Side-chain changes in a minibinder against GrpE

The target is protein GrpE from Epsilonproteobacteria.

Target sequence: MADKEKNQEVETKEEESVESNEDVLDDANSSETEEESELKKCKDELKAWEDKYLRMHAEFENIKKRMEREKEKSVAYAQEQFARDLLPVIDSLELALSSIPDTEDGNSEHLAKLKEGVQLTLEQFVKTFEKHHIKVIEIDGGFDPNFHDAVMQVDSDEHESGQIVQVLQKGYMYKERLLRPAMVSVAK

Starting binder, a 67-residue minibinder: DLRDLIESLRDILKLLAKVKKELKENEDKDESLRDIATIISDAIERLKEIIGVNEDDVEEFEEEFNQ

Predicted complex (target, then binder):
């Protein structure tokens, strides 16, 4: 019997063999109707499971996307903090470089070699910073309170009041975020 | 990539170690180099600590995520 579930009200009437065929057809029709009802129940259950699967799949995809965003956010925070922690190290290198005596007296080849070694190390550090999106804050565009911190005022004949005279400590950006402002002296 | 940054910082540590060696070899010739050697030694130790912390965090995070 291949009657399909479709709310069919088709009645399989029995023929002139009503006596036996009608009972058989009635039993067969009743059996087909039970098979149709069971098939409809199975189709309805399959549909319900499909709907449940699709909803669960959608929920899973939403959770997956949220977890991916949380992972990306956690990684970005760790990278920014790592970059911020490196700043005192490069500051110490710059201090060391500025503390090496000048070789103007021509007195020492080993001082010149030492200064070159520190300079090369510092240059490698800066290149590494640039490769990883850690950039020095520039001062050539003038004082900008969003990127510069005026911590000292000095007398200067060559600068107008409020202009940057000297960088006392370099500022850094990580991508588009401020790690720290540049500390500068400004003219009185 | 964080792993690339850590490896680059290790190369920088090697350069710093060479600078420290040269400072110590010439320290008795110029006392001002003693202060510079201290600055470099402190920078080396600080950088080692920063690398160690971040290397451990990366490994722990990757193990938990990949399990």
């Amino acid at each position: 019997m291949a009657d399909k579930e479709k709310n069919q009200e088709v009645e399989t009437k029995e023929e002139e063999s009503v006596e036996s065929n009608e009972d058989v057809l009635d039993d067969a029709n009743s059996s087909e109707t039970e098979e149709e009802s069971e098939l409809k129940k199975c189709k309805d259950e399959l549909k319900a499971w499909e709907d449940k699967y699709l909803r669960m799949h959608a929920e899973f995809e939403n959770i997956k996307k949220r977890m991916e965003r949380e992972k990306e956010k956690s990684v970005a925070y760790a990278q920014e903090q790592f970059a911020r922690d490196l700043l005192p190290v490069i500051d110490s290198l710059e201090l060391a470089l500025s503390s090496i005596p000048d070789t103007e007296d021509g007195n020492s080849e080993h001082l010149a070699k030492l200064k070159e070694g520190v300079q090369l190390t510092l240059e490698q550090f800066v290149k590494t910073f640039e490769k990883h999106h850690i950039k020095v804050i520039e001062i050539d565009g003038g004082f900008d309170p969003n990127f510069h911190d005026a911590v000292m005022q000095v007398d200067s004949d060559e600068h107008e009041s409020g202009q940057i005279v000297q960088v006392l400590q370099k500022g850094y950006m990580y991508k588009e975020r401020l790690l720290r402002p540049a500390m500068v002296s400004v003219a009185k | 990539d964080l792993r690339d940054l850590i490896e680059s910082l290790r190369d920088i540590l090697k350069l710093l170690a060479k600078v420290k060696k040269e400072l110590k070899e010439n320290e008795d010739k110029d006392e001002s180099l003693r202060d510079i050697a201290t600055i470099i030694s402190d920078a080396i130790e600080r950088l080692k600590e920063i690398i160690g912390v971040n290397e451990d965090d990366v490994e722990e995070f990757e193990e938990e995520f990949n399990q």

All structures and outcomes described here are computed, and none rests on a binding measurement.

In the first step, I12W/R46W yields a binder predicted to grip the target far less firmly than the template, meaning the best design so far. In the template, I12 on binder helix 1 lies against target Q124 and F125, and R46 on helix 2 against target P88 and V89. The variant cannot be placed reliably on the target. One or both tryptophans may be too bulky, and the template stays.

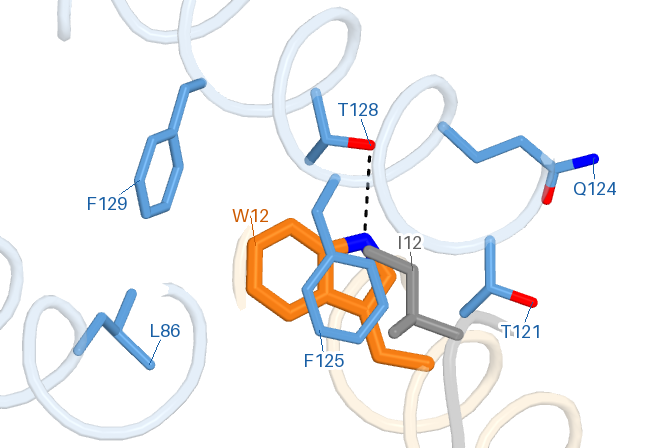
I12W beside target T121, Q124, F125 and T128, with the old side chain in gray, the new one in orange and target residues in blue. In every panel, a dashed line is a polar contact in that particular model; the description keeps to bonds found in a majority of the models.

With L16R/L47V, modelled binding drops sharply, and no dependable pose emerges. Binder L16 normally rests on target L93 and T121, while L47 only grazes target L86 and V89. Burying a charge beside a leucine is costly, so arginine is the likelier culprit, though the paired changes cannot be separated.

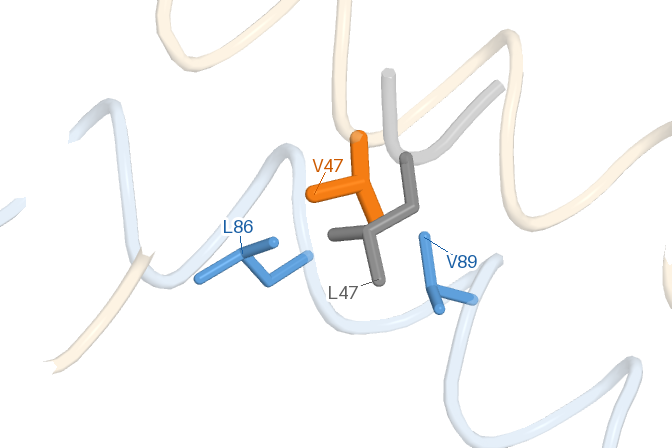
L47V with target L86 and V89.

In comparison to the template, the binder carrying L16H/I39V shows a large loss of predicted affinity. Its position on the target is again uncertain. Histidine puts a polar ring where binder L16 meets target L93, and valine shortens the side chain with which binder I39 reaches target S92 and L95. Either could loosen the nonpolar fit.

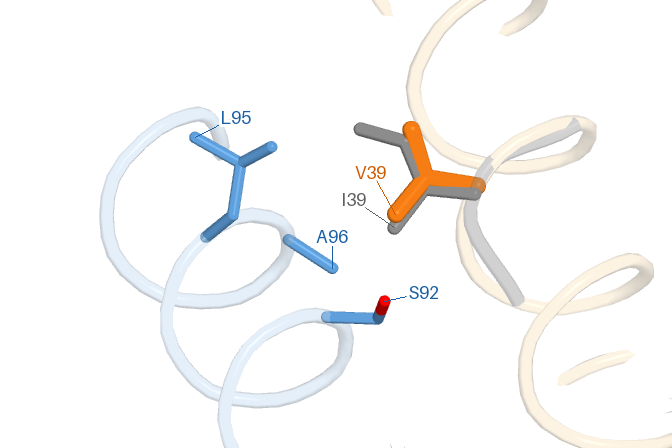
I39V with target S92, L95 and A96.

The computed consequence of L5Q/N54I is roughly preserved binding. Binder L5 touches target F82 and H132, whereas Q5 keeps only H132. I54 meets target F82 as N54 did. That ring also gains binder V53 and D57 as neighbors but loses I6 and L9, so gains and losses may cancel. The changes are not carried forward.

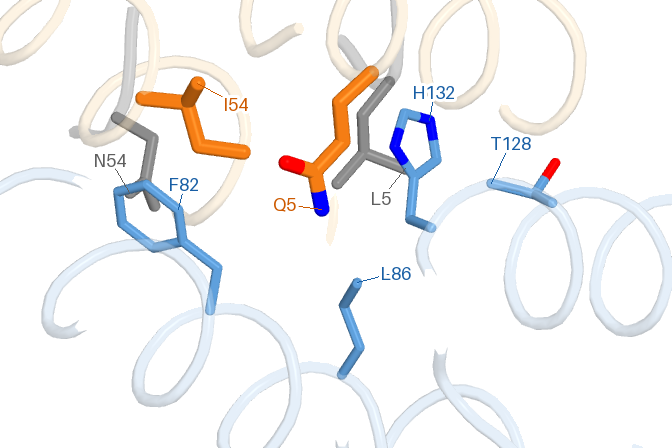
L5Q and N54I with target F82, L86, T128 and H132.

L47S/F65M yields a binder expected to hold the target less firmly than the template. Of the faint contacts binder L47 makes with target L86 and V89, serine retains only the latter. Near the binder's C terminus, F65 lies against target K71, but methionine finds no lasting partner. Binder V19 also leaves target V118. Reduced nonpolar contact plausibly explains the decline.

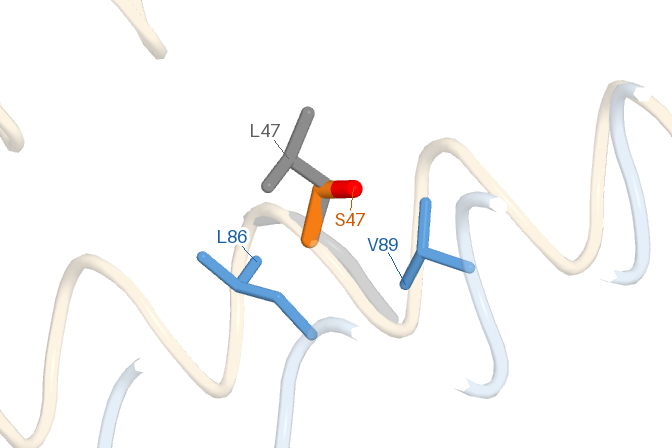
L47S with target L86 and V89.

When L33I/A43F is tried, binding falls steeply in the model, and the complex has no trustworthy arrangement. Both positions are on binder helix 2, where L33 covers target L111 and L114 and A43 just reaches target V89 and S92. A phenyl ring may not fit where a methyl group sat, although branching at position 33 could also contribute.

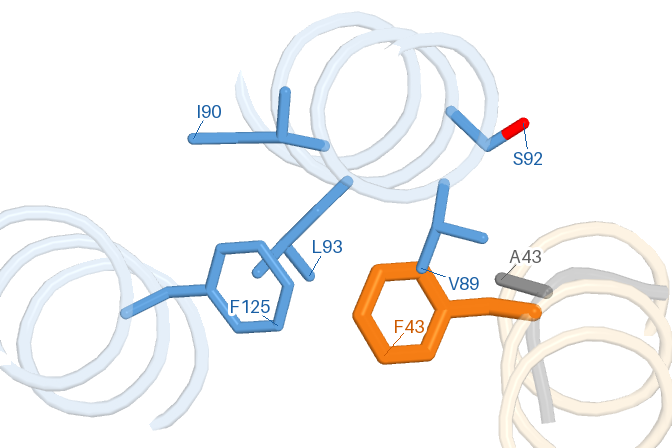
A43F with target V89, S92, L93 and F125.

Relative to the template, the binder carrying I40L/R46Y shows a loss of predicted affinity. The new side chains keep the old partners, target A96 for binder position 40 and target P88 and V89 for position 46. Further away, binder L33 loses target L114. These contacts do little to explain the result.

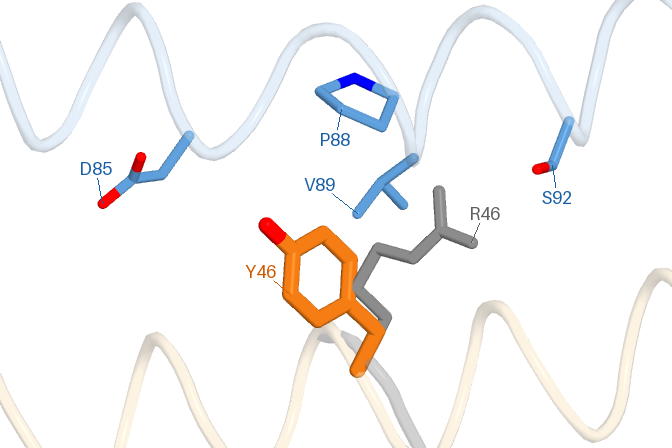
R46Y with target D85, P88, V89 and S92.

The predicted consequence of L5A/S8T is greatly weakened binding, with no reliable pose. Alanine removes most of the side chain that binder L5 sets against target F82 and H132. Threonine adds a branch where binder S8 meets target T128. A cavity at one site or crowding at the other could be responsible.

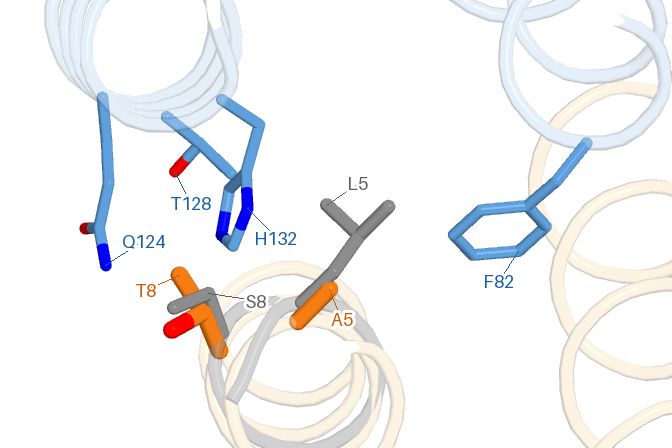
L5A and S8T with target F82, Q124, T128 and H132.

N26S/I36M gives a binder whose modelled grip is weaker than the template's. Binder S26 still meets target H110, as N26 did. Binder I36 spans target A96, S99 and I100, but methionine misses S99, and binder L16 loses target L93. The compact, branched isoleucine may fill this site better than a flexible chain.

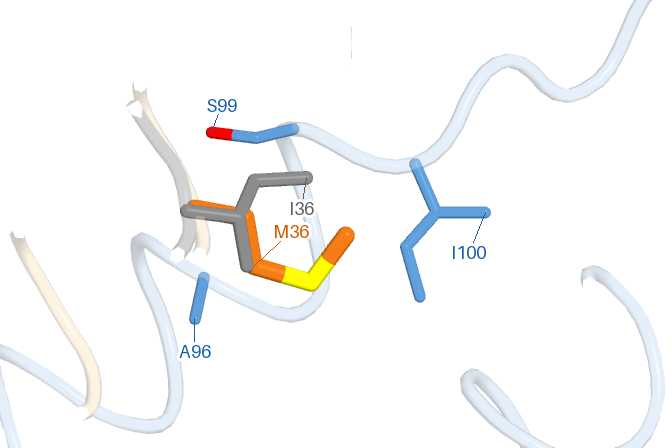
I36M with target A96, S99 and I100.

On trying L16I/F65L, computed binding drops markedly. The binder shifts, so that I16 meets target L114 in place of L93 and T121, and L65 lacks the contact F65 made with target K71. Binder L5 moves from target F82 and H132 to Q124, F125 and T128. Since arginine, histidine and isoleucine at position 16 all accompany large losses, leucine's shape may matter as well as its hydrophobicity.

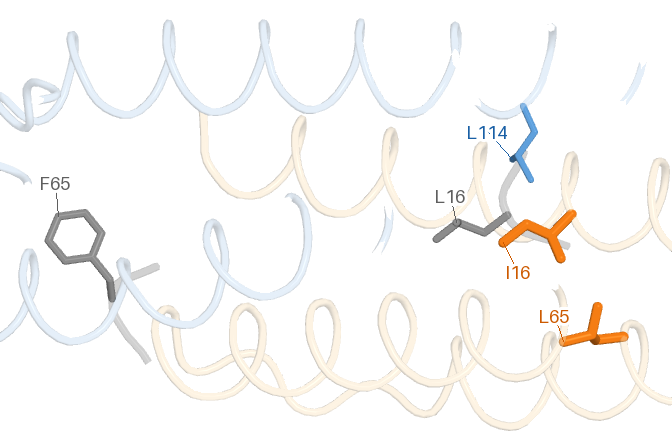
L16I and F65L with target L114, the old binder laid onto the new pose.

Compared with the template, the binder carrying D4M/D30E shows a large loss of expected affinity and cannot be confidently positioned. Binder D4 only brushes target H132, and D30, in the loop between the binder's helices, only brushes target P101 and L111. Such marginal contacts do not explain the loss. Aspartate often stabilizes helix starts and turns, so the binder's own fold may be affected.

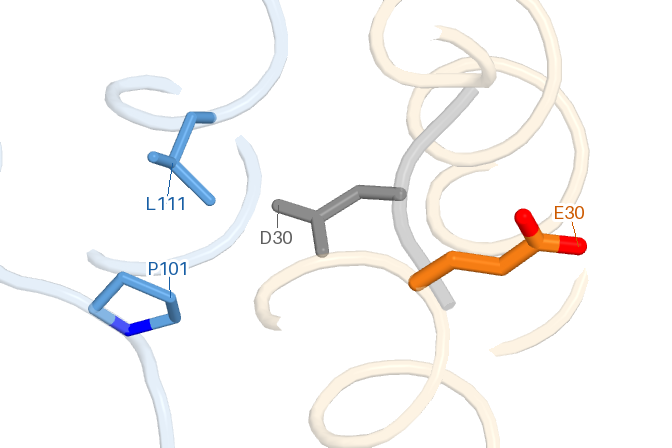
D30E with target P101 and L111.

For L47A/N54H, the modelled consequence is weakened binding. Binder A47 settles against target V89 but gives up L47's light touch on L86. Binder H54 keeps target F82, adds Q81 and forms a hydrogen bond to D85, while binder K29 forms one to target H110. On helix 1, however, S8 leaves target T128 and L15 leaves target T121 and Q124. The new polar bonds apparently fail to compensate.

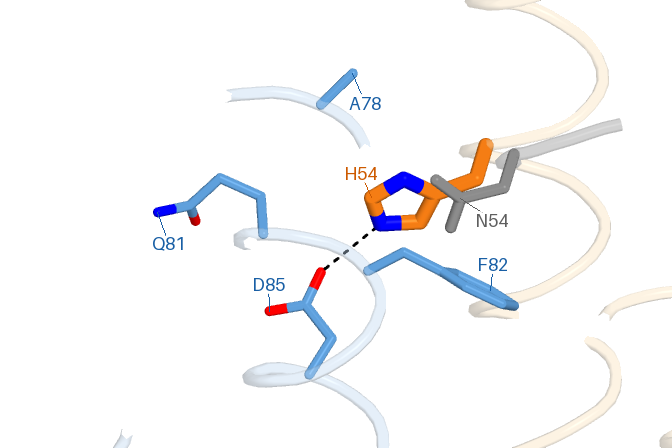
N54H with target A78, Q81, F82 and D85.

D4E/R46M yields a binder predicted to grip the target more firmly than the template. Binder E4 lightly reaches target K131 as well as H132, M46 keeps arginine's contacts with target P88 and V89, and binder L2 gains target Q79. The longer acid may be drawn to the lysine. Methionine offers the proline and valine an uncharged, pliable chain, which may suit them better than arginine or the rings tried earlier. Neither change is tested alone, and together they define the new template.

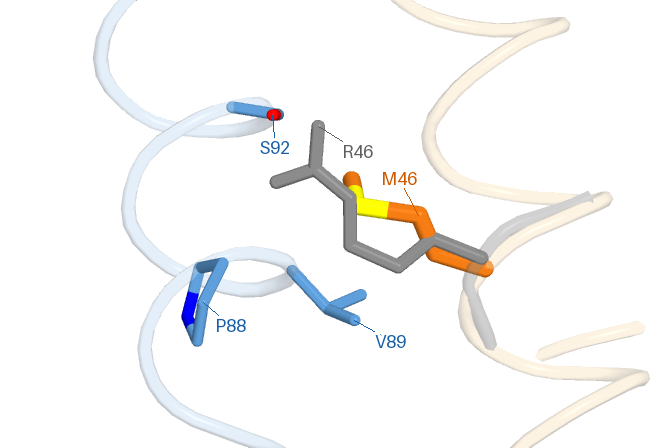
R46M with target P88, V89 and S92.

With I6V/A43M, binding declines steeply, according to the model. The shorter binder V6 hardly reaches target F82, on which I6 rested. M43 presses against target S92 and L93, where alanine only skimmed V89 and S92, and binder L16 loses L93. Methionine may be displacing that leucine, which would agree with the A43F result in suggesting little spare room here.

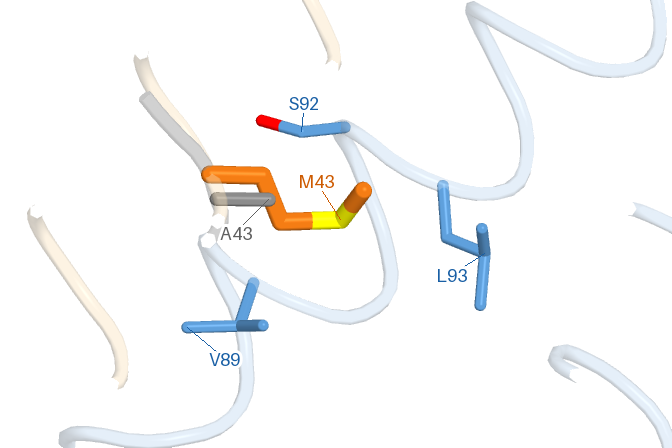
A43M with target V89, S92 and L93.

Against the template, the binder carrying E4Q/I12Q shows a large loss of predicted affinity. Binder Q4 lacks glutamate's charge and its light contact with target K131. Q12 keeps isoleucine's partners, target Q124 and F125, and adds a hydrogen bond to T128. Around it, binder L9 leaves target F125 as L16 and L47 move onto it, and L15 leaves target T121. Burying an amide beside the phenyl ring may cost more than the hydrogen bond returns.

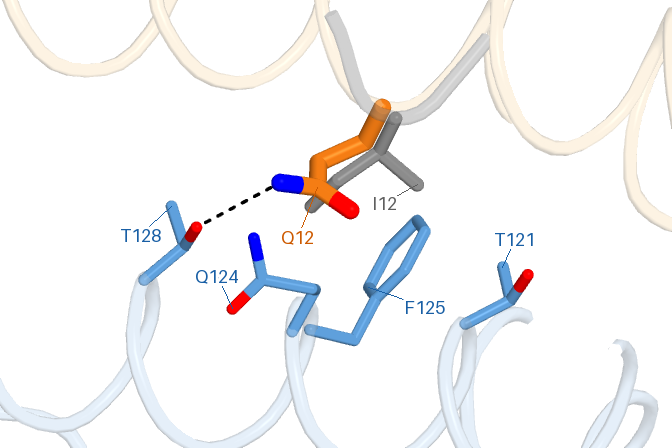
I12Q with target T121, Q124, F125 and T128.

The expected consequence of L5F/V19I is strengthened binding. Binder F5 retains leucine's contacts with target F82 and H132 and extends to L86, T128 and I134. Binder I19 meets target G117 and V118, where the template's valine meets only G117. Both larger side chains seem to fill available space, outweighing the contacts lost between binder L2, I6 and L33 and target Q79, F82 and L111, respectively. The credit cannot be divided, and both changes enter the template.

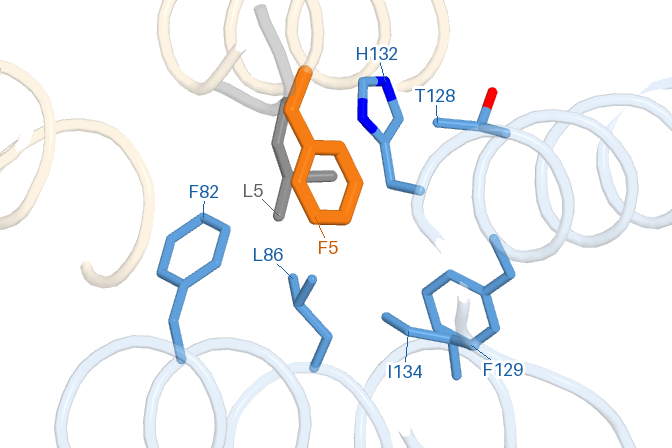
L5F with target F82, L86, T128, F129, H132 and I134.

D11G/I12V yields a binder predicted to hold the target about as firmly as the template. Glycine gives up the slight contact between binder D11 and target Q124. V12 keeps target Q124 and F125, and binder E4 sits more closely against target H132. Unlike tryptophan or glutamine, valine is both compact and nonpolar, which may be what this site requires. The template is unchanged.

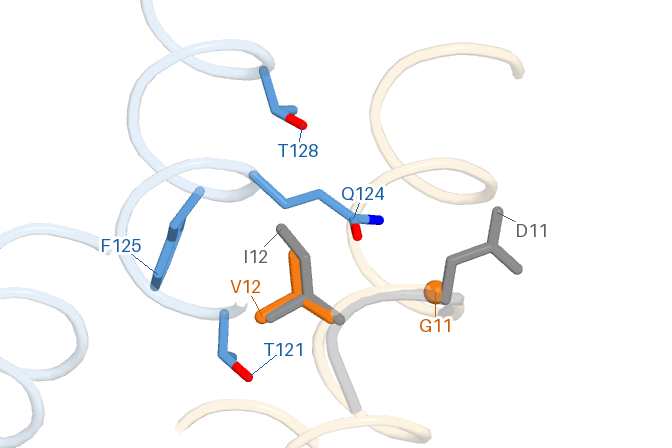
I12V and D11G with target T121, Q124, F125 and T128.

The best design overall carries D4E/L5F/V19I/R46M and is predicted to bind far more strongly than the starting binder. Its interface is modelled with confidence and includes a salt bridge from binder E4 to target K131.

Final binder sequence: DLREFIESLRDILKLLAKIKKELKENEDKDESLRDIATIISDAIEMLKEIIGVNEDDVEEFEEEFNQ

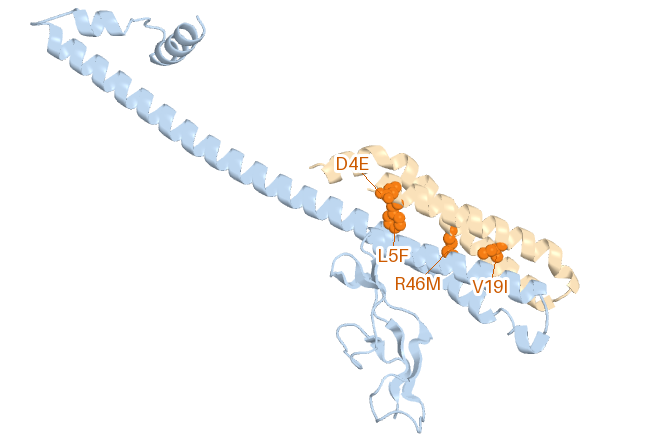
The whole final complex, with the target in pale blue, the binder in pale orange and the side chains that differ from the start as orange spheres.

The predictions favor a mostly nonpolar face, spread over both binder helices, against the helical stretch of GrpE from F82 to H132. On helix 1, they favor an acid at position 4 near target K131 and an aromatic ring at 5 among target F82, L86 and H132. L9 and a compact aliphatic residue at 12 cover target F125, leucine at 16 meets target L93 and T121, and isoleucine at 19 meets target G117 and V118. On helix 2, the preferred arrangement keeps I36, I39 and I40 along target S92 to I100, a small residue at 43, methionine at 46 against target P88 and V89, leucine at 47, and I50 against target F82, D85 and L86.

The predictions disfavor bulky or polar residues at binder position 12, each replacement tried for L16, large side chains at 43, aromatic rings at 46 and smaller residues at 47. New hydrogen bonds do not appear to repay disturbed nonpolar packing. Because every step combines two changes, these preferences for single positions remain inferences.